Student: The target is an ABM domain-containing protein from Gammaproteobacteria.

Target sequence: MMVTHTTVVRAVRGRSEQLGQCLHTLQEPMQQMVGCLGFEVAQVKEDPAVWQLQGRWQSDAALHDFFAAPRLQQVFDQAIRHCLLASVEC

Starting binder: SPKRIFKRFVREGDEDGAFYLLLLLVFNVYKGLDDDESEEEMQRKILRQQRKLKKRAKRIFNEVKKQLEEGEDDDDN

Here is the predicted structure of the unmutated complex.
Amino acid sequence: MMVTHTTVVRAVRGRSEQLGQCLHTLQEPMQQMVGCLGFEVAQVKEDPAVWQLQGRWQSDAALHDFFAAPRLQQVFDQAIRHCLLASVEC
Amino acid sequence: SPKRIFKRFVREGDEDGAFYLLLLLVFNVYKGLDDDESEEEMQRKILRQQRKLKKRAKRIFNEVKKQLEEGEDDDDN
Repeated sequence: MMVTHTTVVRAVRGRSEQLGQCLHTLQEPMQQMVGCLGFEVAQVKEDPAVWQLQGRWQSDAALHDFFAAPRLQQVFDQAIRHCLLASVEC
Repeated sequence: SPKRIFKRFVREGDEDGAFYLLLLLVFNVYKGLDDDESEEEMQRKILRQQRKLKKRAKRIFNEVKKQLEEGEDDDDN
């Protein structure tokens, strides 16, 4: 059963471009994961501080693998350490 | 569901996975940041929230682990 997951991420003031560069490094690795039907990183036009990570996953197991992915953990760790990230919402 | 995925991380002993899942669910310093603050004050708030979340995540991980072990204790045979 296909599962859609969206993560909404807000940048610290003045750091949205840096956050976007950091988040975009996820796009190709996540798209190549087994069970990924699609994965996109997009800036919200109405609020440029906001980014959306949208993934479509073949199953709950594929979604679990997404949350377990070392690249996801590394990107969010980097975003926090460089103070790019103000909030995350799932 | 996020709750099921979190329990799976706990069963696997994956504290890092559980921490990053919790981070994705609840990390929010946005309302605590003031536009008049210096970058140094902003950085301190962000890093403090990260440390608090890490401690909270470890407590929740251990609580869930204990609950799962108590359920497995019912399997004494």

Tutor: Every structure and outcome here comes from comparing computed predictions, with nothing measured.

Student: What does Y20A/M42E do to the binder?

Tutor: It comes out far behind the start in the prediction. Binder Y20, in helix 2, lies against target Q73 and hydrogen-bonds to D77, while M42, in helix 3, covers target V12. Losing a ring and putting a charge beside valine could both hurt, but the variant's placement is too uncertain to interpret.

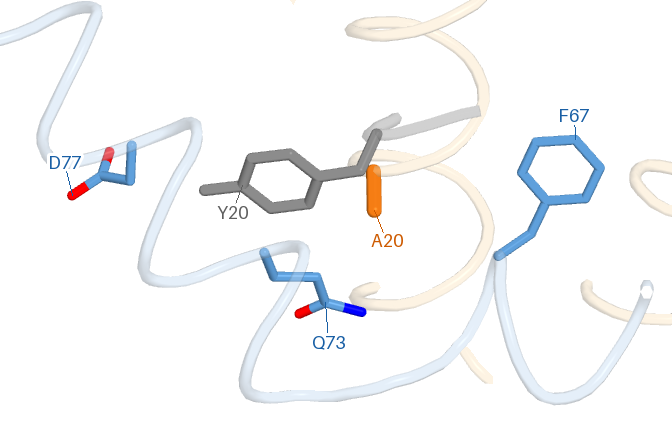
Y20A near target F67, Q73 and D77, with the old side chain gray, the new one orange and target residues blue. The close-ups each come from a single predicted structure, whose polar contacts are dashed; the text counts only contacts that most of the models share.

Student: And I5F, in helix 1?

Tutor: Predicted affinity is far higher, and this becomes the working design. Phenylalanine keeps isoleucine's contacts with target L63, H64 and F67 and also reaches D60. Binder P2 settles against target H5, F67 and C90, although helix 2 gives up some packing. In this setting, the larger ring probably seats helix 1 better.

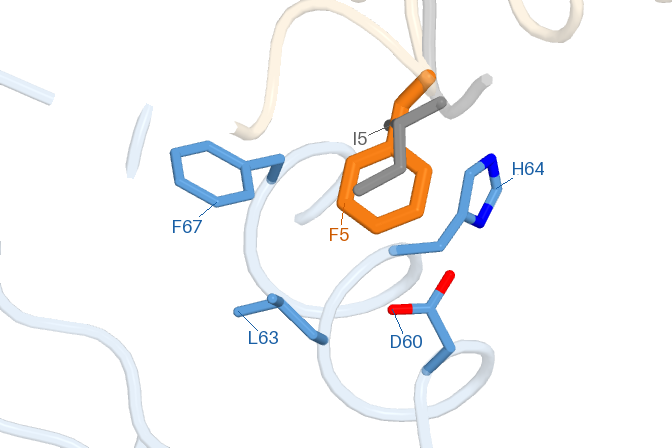
I5F beside target D60, L63, H64 and F67.

Student: What about F5I/K31F?

Tutor: That step falls far behind in the prediction. Binder position 5 loses target D60, and P2 loses its new packing. Loop position 31 makes no consistent contact as either residue, so undoing the previous substitution is the likely cause.

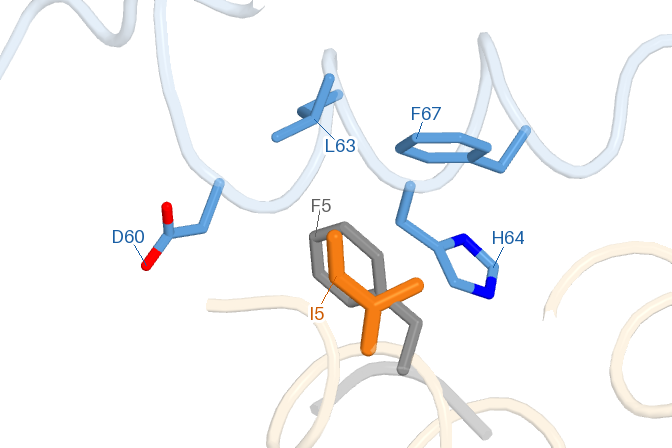
F5I with target D60, L63, H64 and F67.

Student: How does R4H fare?

Tutor: Predicted affinity is lower. In helix 1, R4 forms a salt bridge with target D60, which histidine replaces with a hydrogen bond. A shorter, mostly neutral side chain is plausibly a poorer partner for that carboxylate.

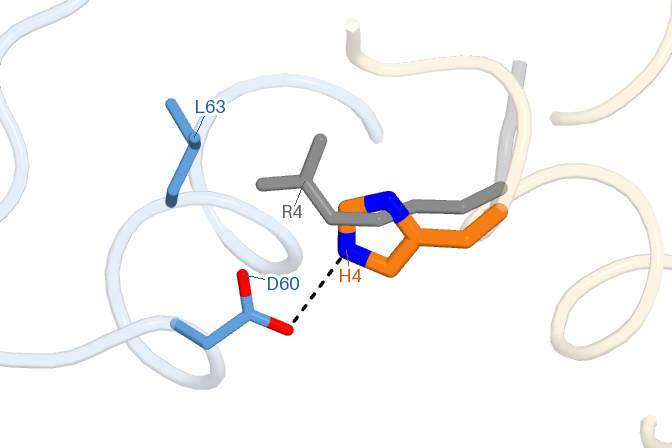
R4H near target D60 and L63.

Student: And P2L, near the start of that helix?

Tutor: The prediction is about level, so proline stays. Leucine still touches target F67 and C90 but loses H5. Either nonpolar side chain seems adequate here.

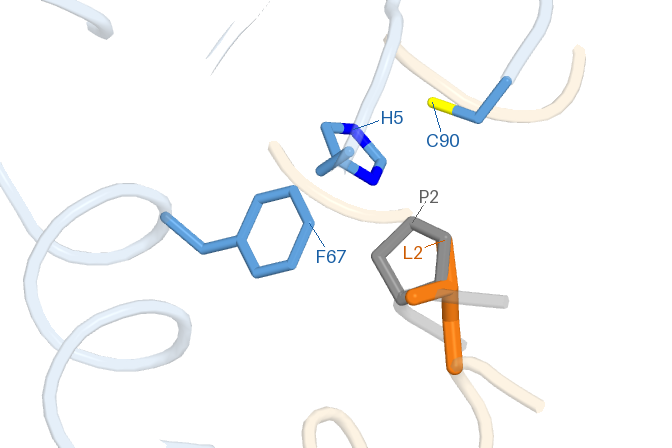
P2L with target H5, F67 and C90.

Student: What happens with K31F/D35E, both in the loop?

Tutor: Predicted affinity is essentially unchanged, and neither is kept. Binder F31 finds no lasting partner, while E35 preserves the salt bridge to target R13 and adds packing against it. A hydrogen bond to target V88 is lost from binder F27 and gained from N28, so the changes may offset one another.

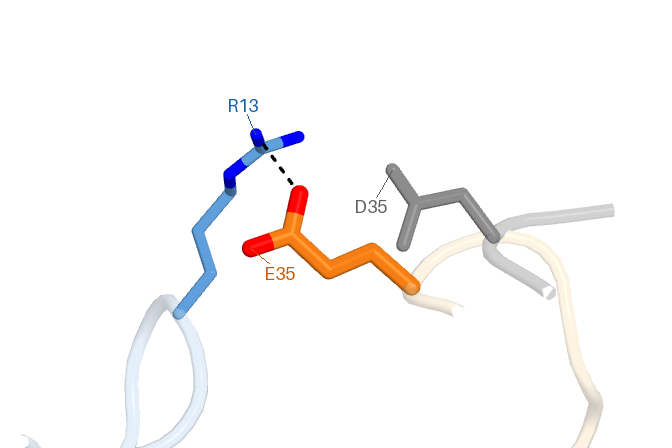
D35E beside target R13, with the old binder laid onto the new pose.

Student: What does I46A do in helix 3?

Tutor: It puts the design far behind in the prediction. Binder I46 rests on target V12 and C83, whereas alanine only grazes I80. The backbone hydrogen bond between binder Y30 and target A86 also goes. With the loop arranged this way, isoleucine's bulk appears to supply support that nothing replaces.

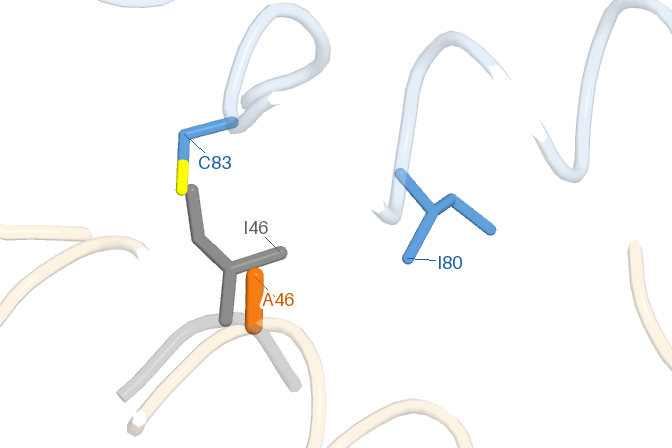
I46A near target I80 and C83, with the old binder superimposed on the new pose.

Student: And the loop substitution E37F?

Tutor: Predicted affinity drops sharply. Binder E37 has a backbone hydrogen bond with target R13, which phenylalanine hardly reaches. Binder D35 also loses its salt bridge to R13, and Q43 its hydrogen bond to target R15. An aromatic residue in place of an acid may unsettle the loop beside these positive charges.

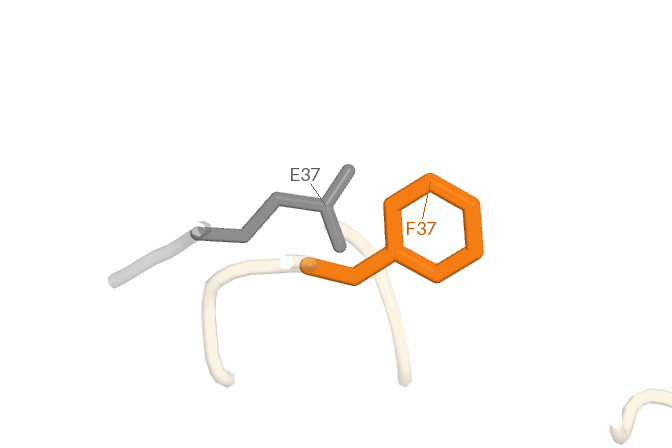
E37F, with no target residue close enough to be drawn.

Student: How about F5I/D35E?

Tutor: This pair comes out far behind in the prediction. Isoleucine again gives up target D60, binder P2 loses its packing, and E35 only brushes target R13. Position 5 is the stronger suspect given the earlier steps, though the missing salt bridge could contribute.

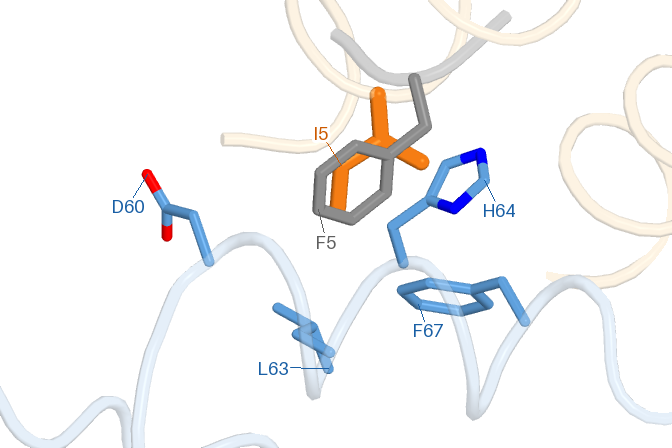
F5I against target D60, L63, H64 and F67.

Student: And F9W/D35E?

Tutor: Predicted affinity is much lower. In helix 1, tryptophan retains F9's packing with target H64, F67 and A68 and adds a hydrogen bond to H64, while E35 keeps the salt bridge. However, binder Y20 loses target D77, and binder L21 loses F67. The bigger ring may displace helix 2, though this step doesn't isolate it.

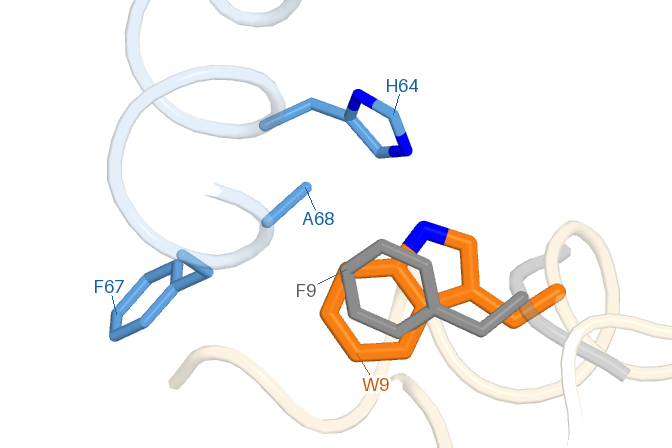
F9W beside target H64, F67 and A68.

Student: What comes of L24V/F27W?

Tutor: It lands far behind in the prediction. In helix 2, position 24 moves from target F76 and V88 to E89 and C90. Binder loop residue F27 nestles against target I80 and L85 through V88, with a backbone hydrogen bond to V88, but tryptophan merely skims that stretch. Both substitutions are hydrophobic, so shape seems to matter, but either could be responsible.

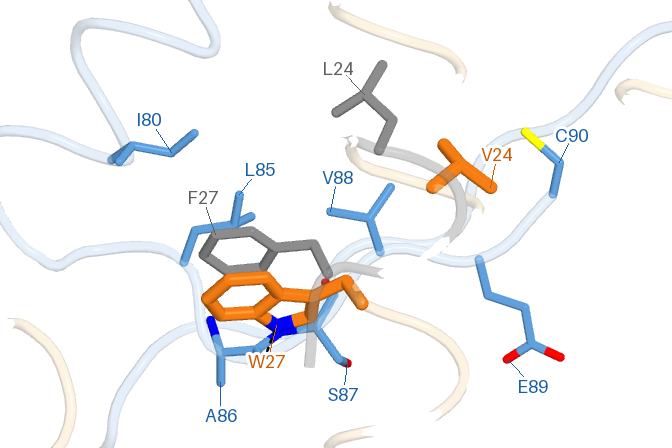
L24V/F27W with target I80, L85, A86, S87, V88, E89 and C90.

Student: What about F5H/L24V?

Tutor: Predicted affinity is far lower. The new histidine retains phenylalanine's partners and adds hydrogen bonds to target D60 and H64, yet the binder shifts, and its V24 again lacks target F76. Valine may be too short for that hydrophobic surface, although histidine's share of the loss is unknown.

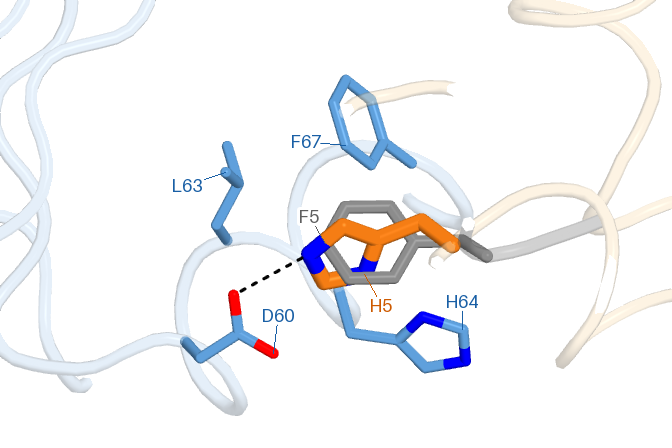
F5H among target D60, L63, H64 and F67.

Student: And P2L/R8K, both in helix 1?

Tutor: The prediction places it far behind. Binder L2 loses target H5 as before, and K8 lies against target H64 just as arginine does. Some distant contacts with target V12, R13 and R15 disappear. Since P2L alone is neutral, R8K or the combination is implicated, but the local contacts don't explain why.

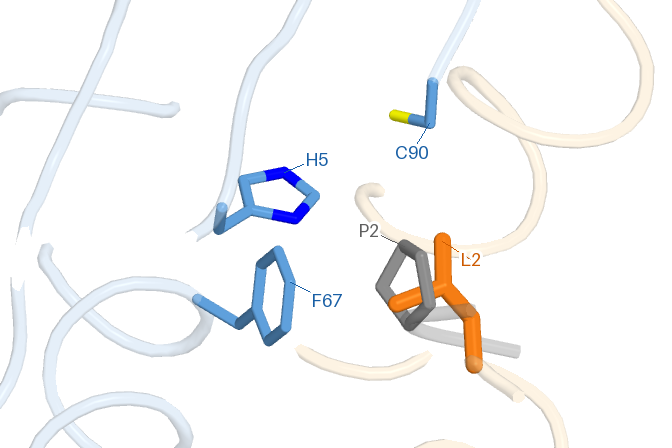
P2L near target H5, F67 and C90.

Student: How does F5I/L25S compare?

Tutor: It comes out ahead in the prediction and becomes the working design. Binder I5 retains only target L63 and H64. In helix 2, L25 has just a glancing contact with target C90, and serine sits as lightly on V88, E89 and C90. Meanwhile binder L24 gains target T7 and F67, and binder E12 hydrogen-bonds to H64. This design differs from the start only by L25S, so serine earns the credit, perhaps by letting helix 2 settle differently.

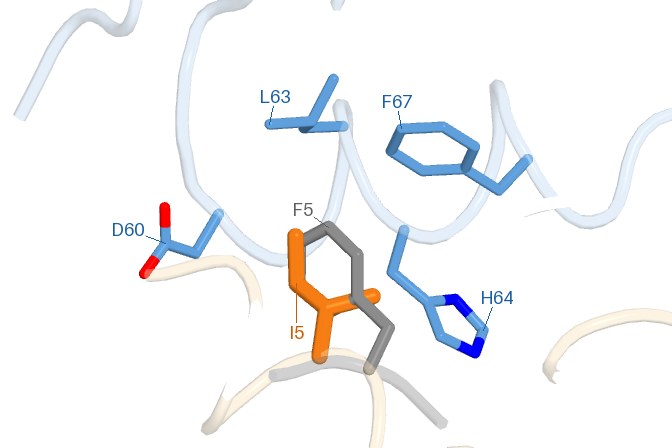
F5I alongside target D60, L63, H64 and F67.

Student: From there, what does K31F/I46A do?

Tutor: Predicted affinity is higher, and both substitutions join the working design. Where binder K31 has no stable partner, F31 packs against target I80, L85 and A86 and pairs with the A86 backbone. Binder F27 relinquishes L85 and A86, and A46 keeps only a trace of isoleucine's contact with target I80 and C83. Alanine may make room for the ring in a rearranged loop. That would fit I46A's earlier loss, when nothing takes its place, but neither substitution appears separately alongside S25.

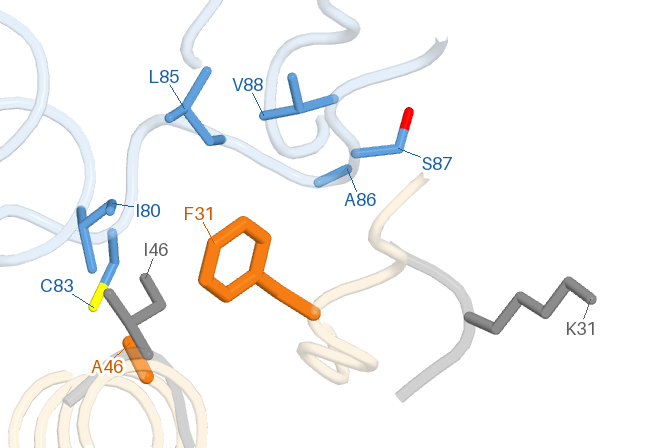
K31F/I46A with target I80, C83, L85, A86, S87 and V88, the old binder laid onto the new pose.

Student: And G17W/L47Y?

Tutor: That comes out far behind in the prediction. In helix 2, G17 scarcely meets target F67 and Q73, while tryptophan spreads over A68, A69, P70 and Q73. In helix 3, tyrosine loses L47's packing against target R81. Binder S1 and I5 also let go of target D60, and E12 of H64. The added bulk may pry helix 1 away, but the two effects can't be separated.

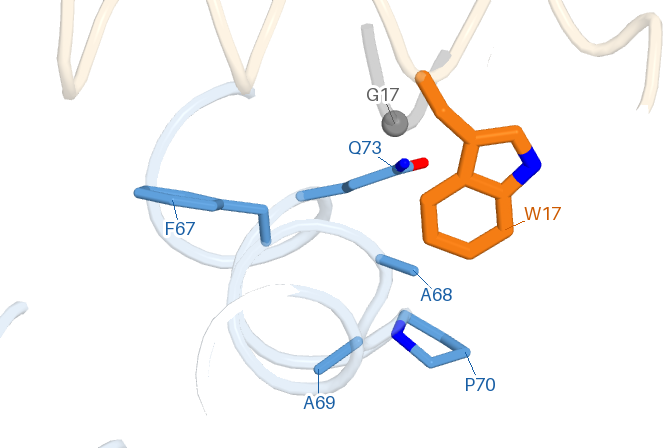
G17W near target F67, A68, A69, P70 and Q73.

Student: Which design is best overall?

Tutor: The one carrying L25S/K31F/I46A, with position 5 back at isoleucine. Its predicted affinity is far higher than the start's, and its interface is modelled with confidence.

Final sequence: SPKRIFKRFVREGDEDGAFYLLLLSVFNVYFGLDDDESEEEMQRKALRQQRKLKKRAKRIFNEVKKQLEEGEDDDDN

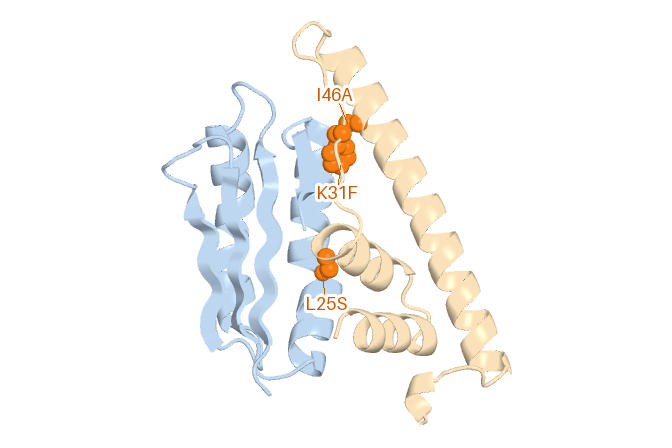
The whole final complex, with the target pale blue, the binder pale orange and side chains that differ from the start as orange spheres.

Student: So what does this target want from a binder?

Tutor: The predictions favor well-fitted hydrophobic side chains along target L63, H64, F67 and F76, supplied by binder I5, F9, Y20, L21 and L24. Phenylalanine beats isoleucine at position 5 when 25 is leucine, but isoleucine with a small, polar S25 does better still. In the final model, that serine hydrogen-bonds to target H5.

In the binder's loop, they favor backbone pairing with the target strand at A86 and V88, and a phenylalanine against target I80 and L85. That ring is F27 at first and F31, accompanied by A46, in the best design. Around the edge, acidic binder D35 and E39 meet target R13 and R15, and binder R8 lies against target H64.

The predictions disfavor R4H, an aromatic at 37, and shrinking 46 with nothing to take its place. Designs with valine at 24, tryptophan at 9, 17 or 27, or Y20A, M42E, F5H, R8K or L47Y also trail, though those warnings all come from paired substitutions.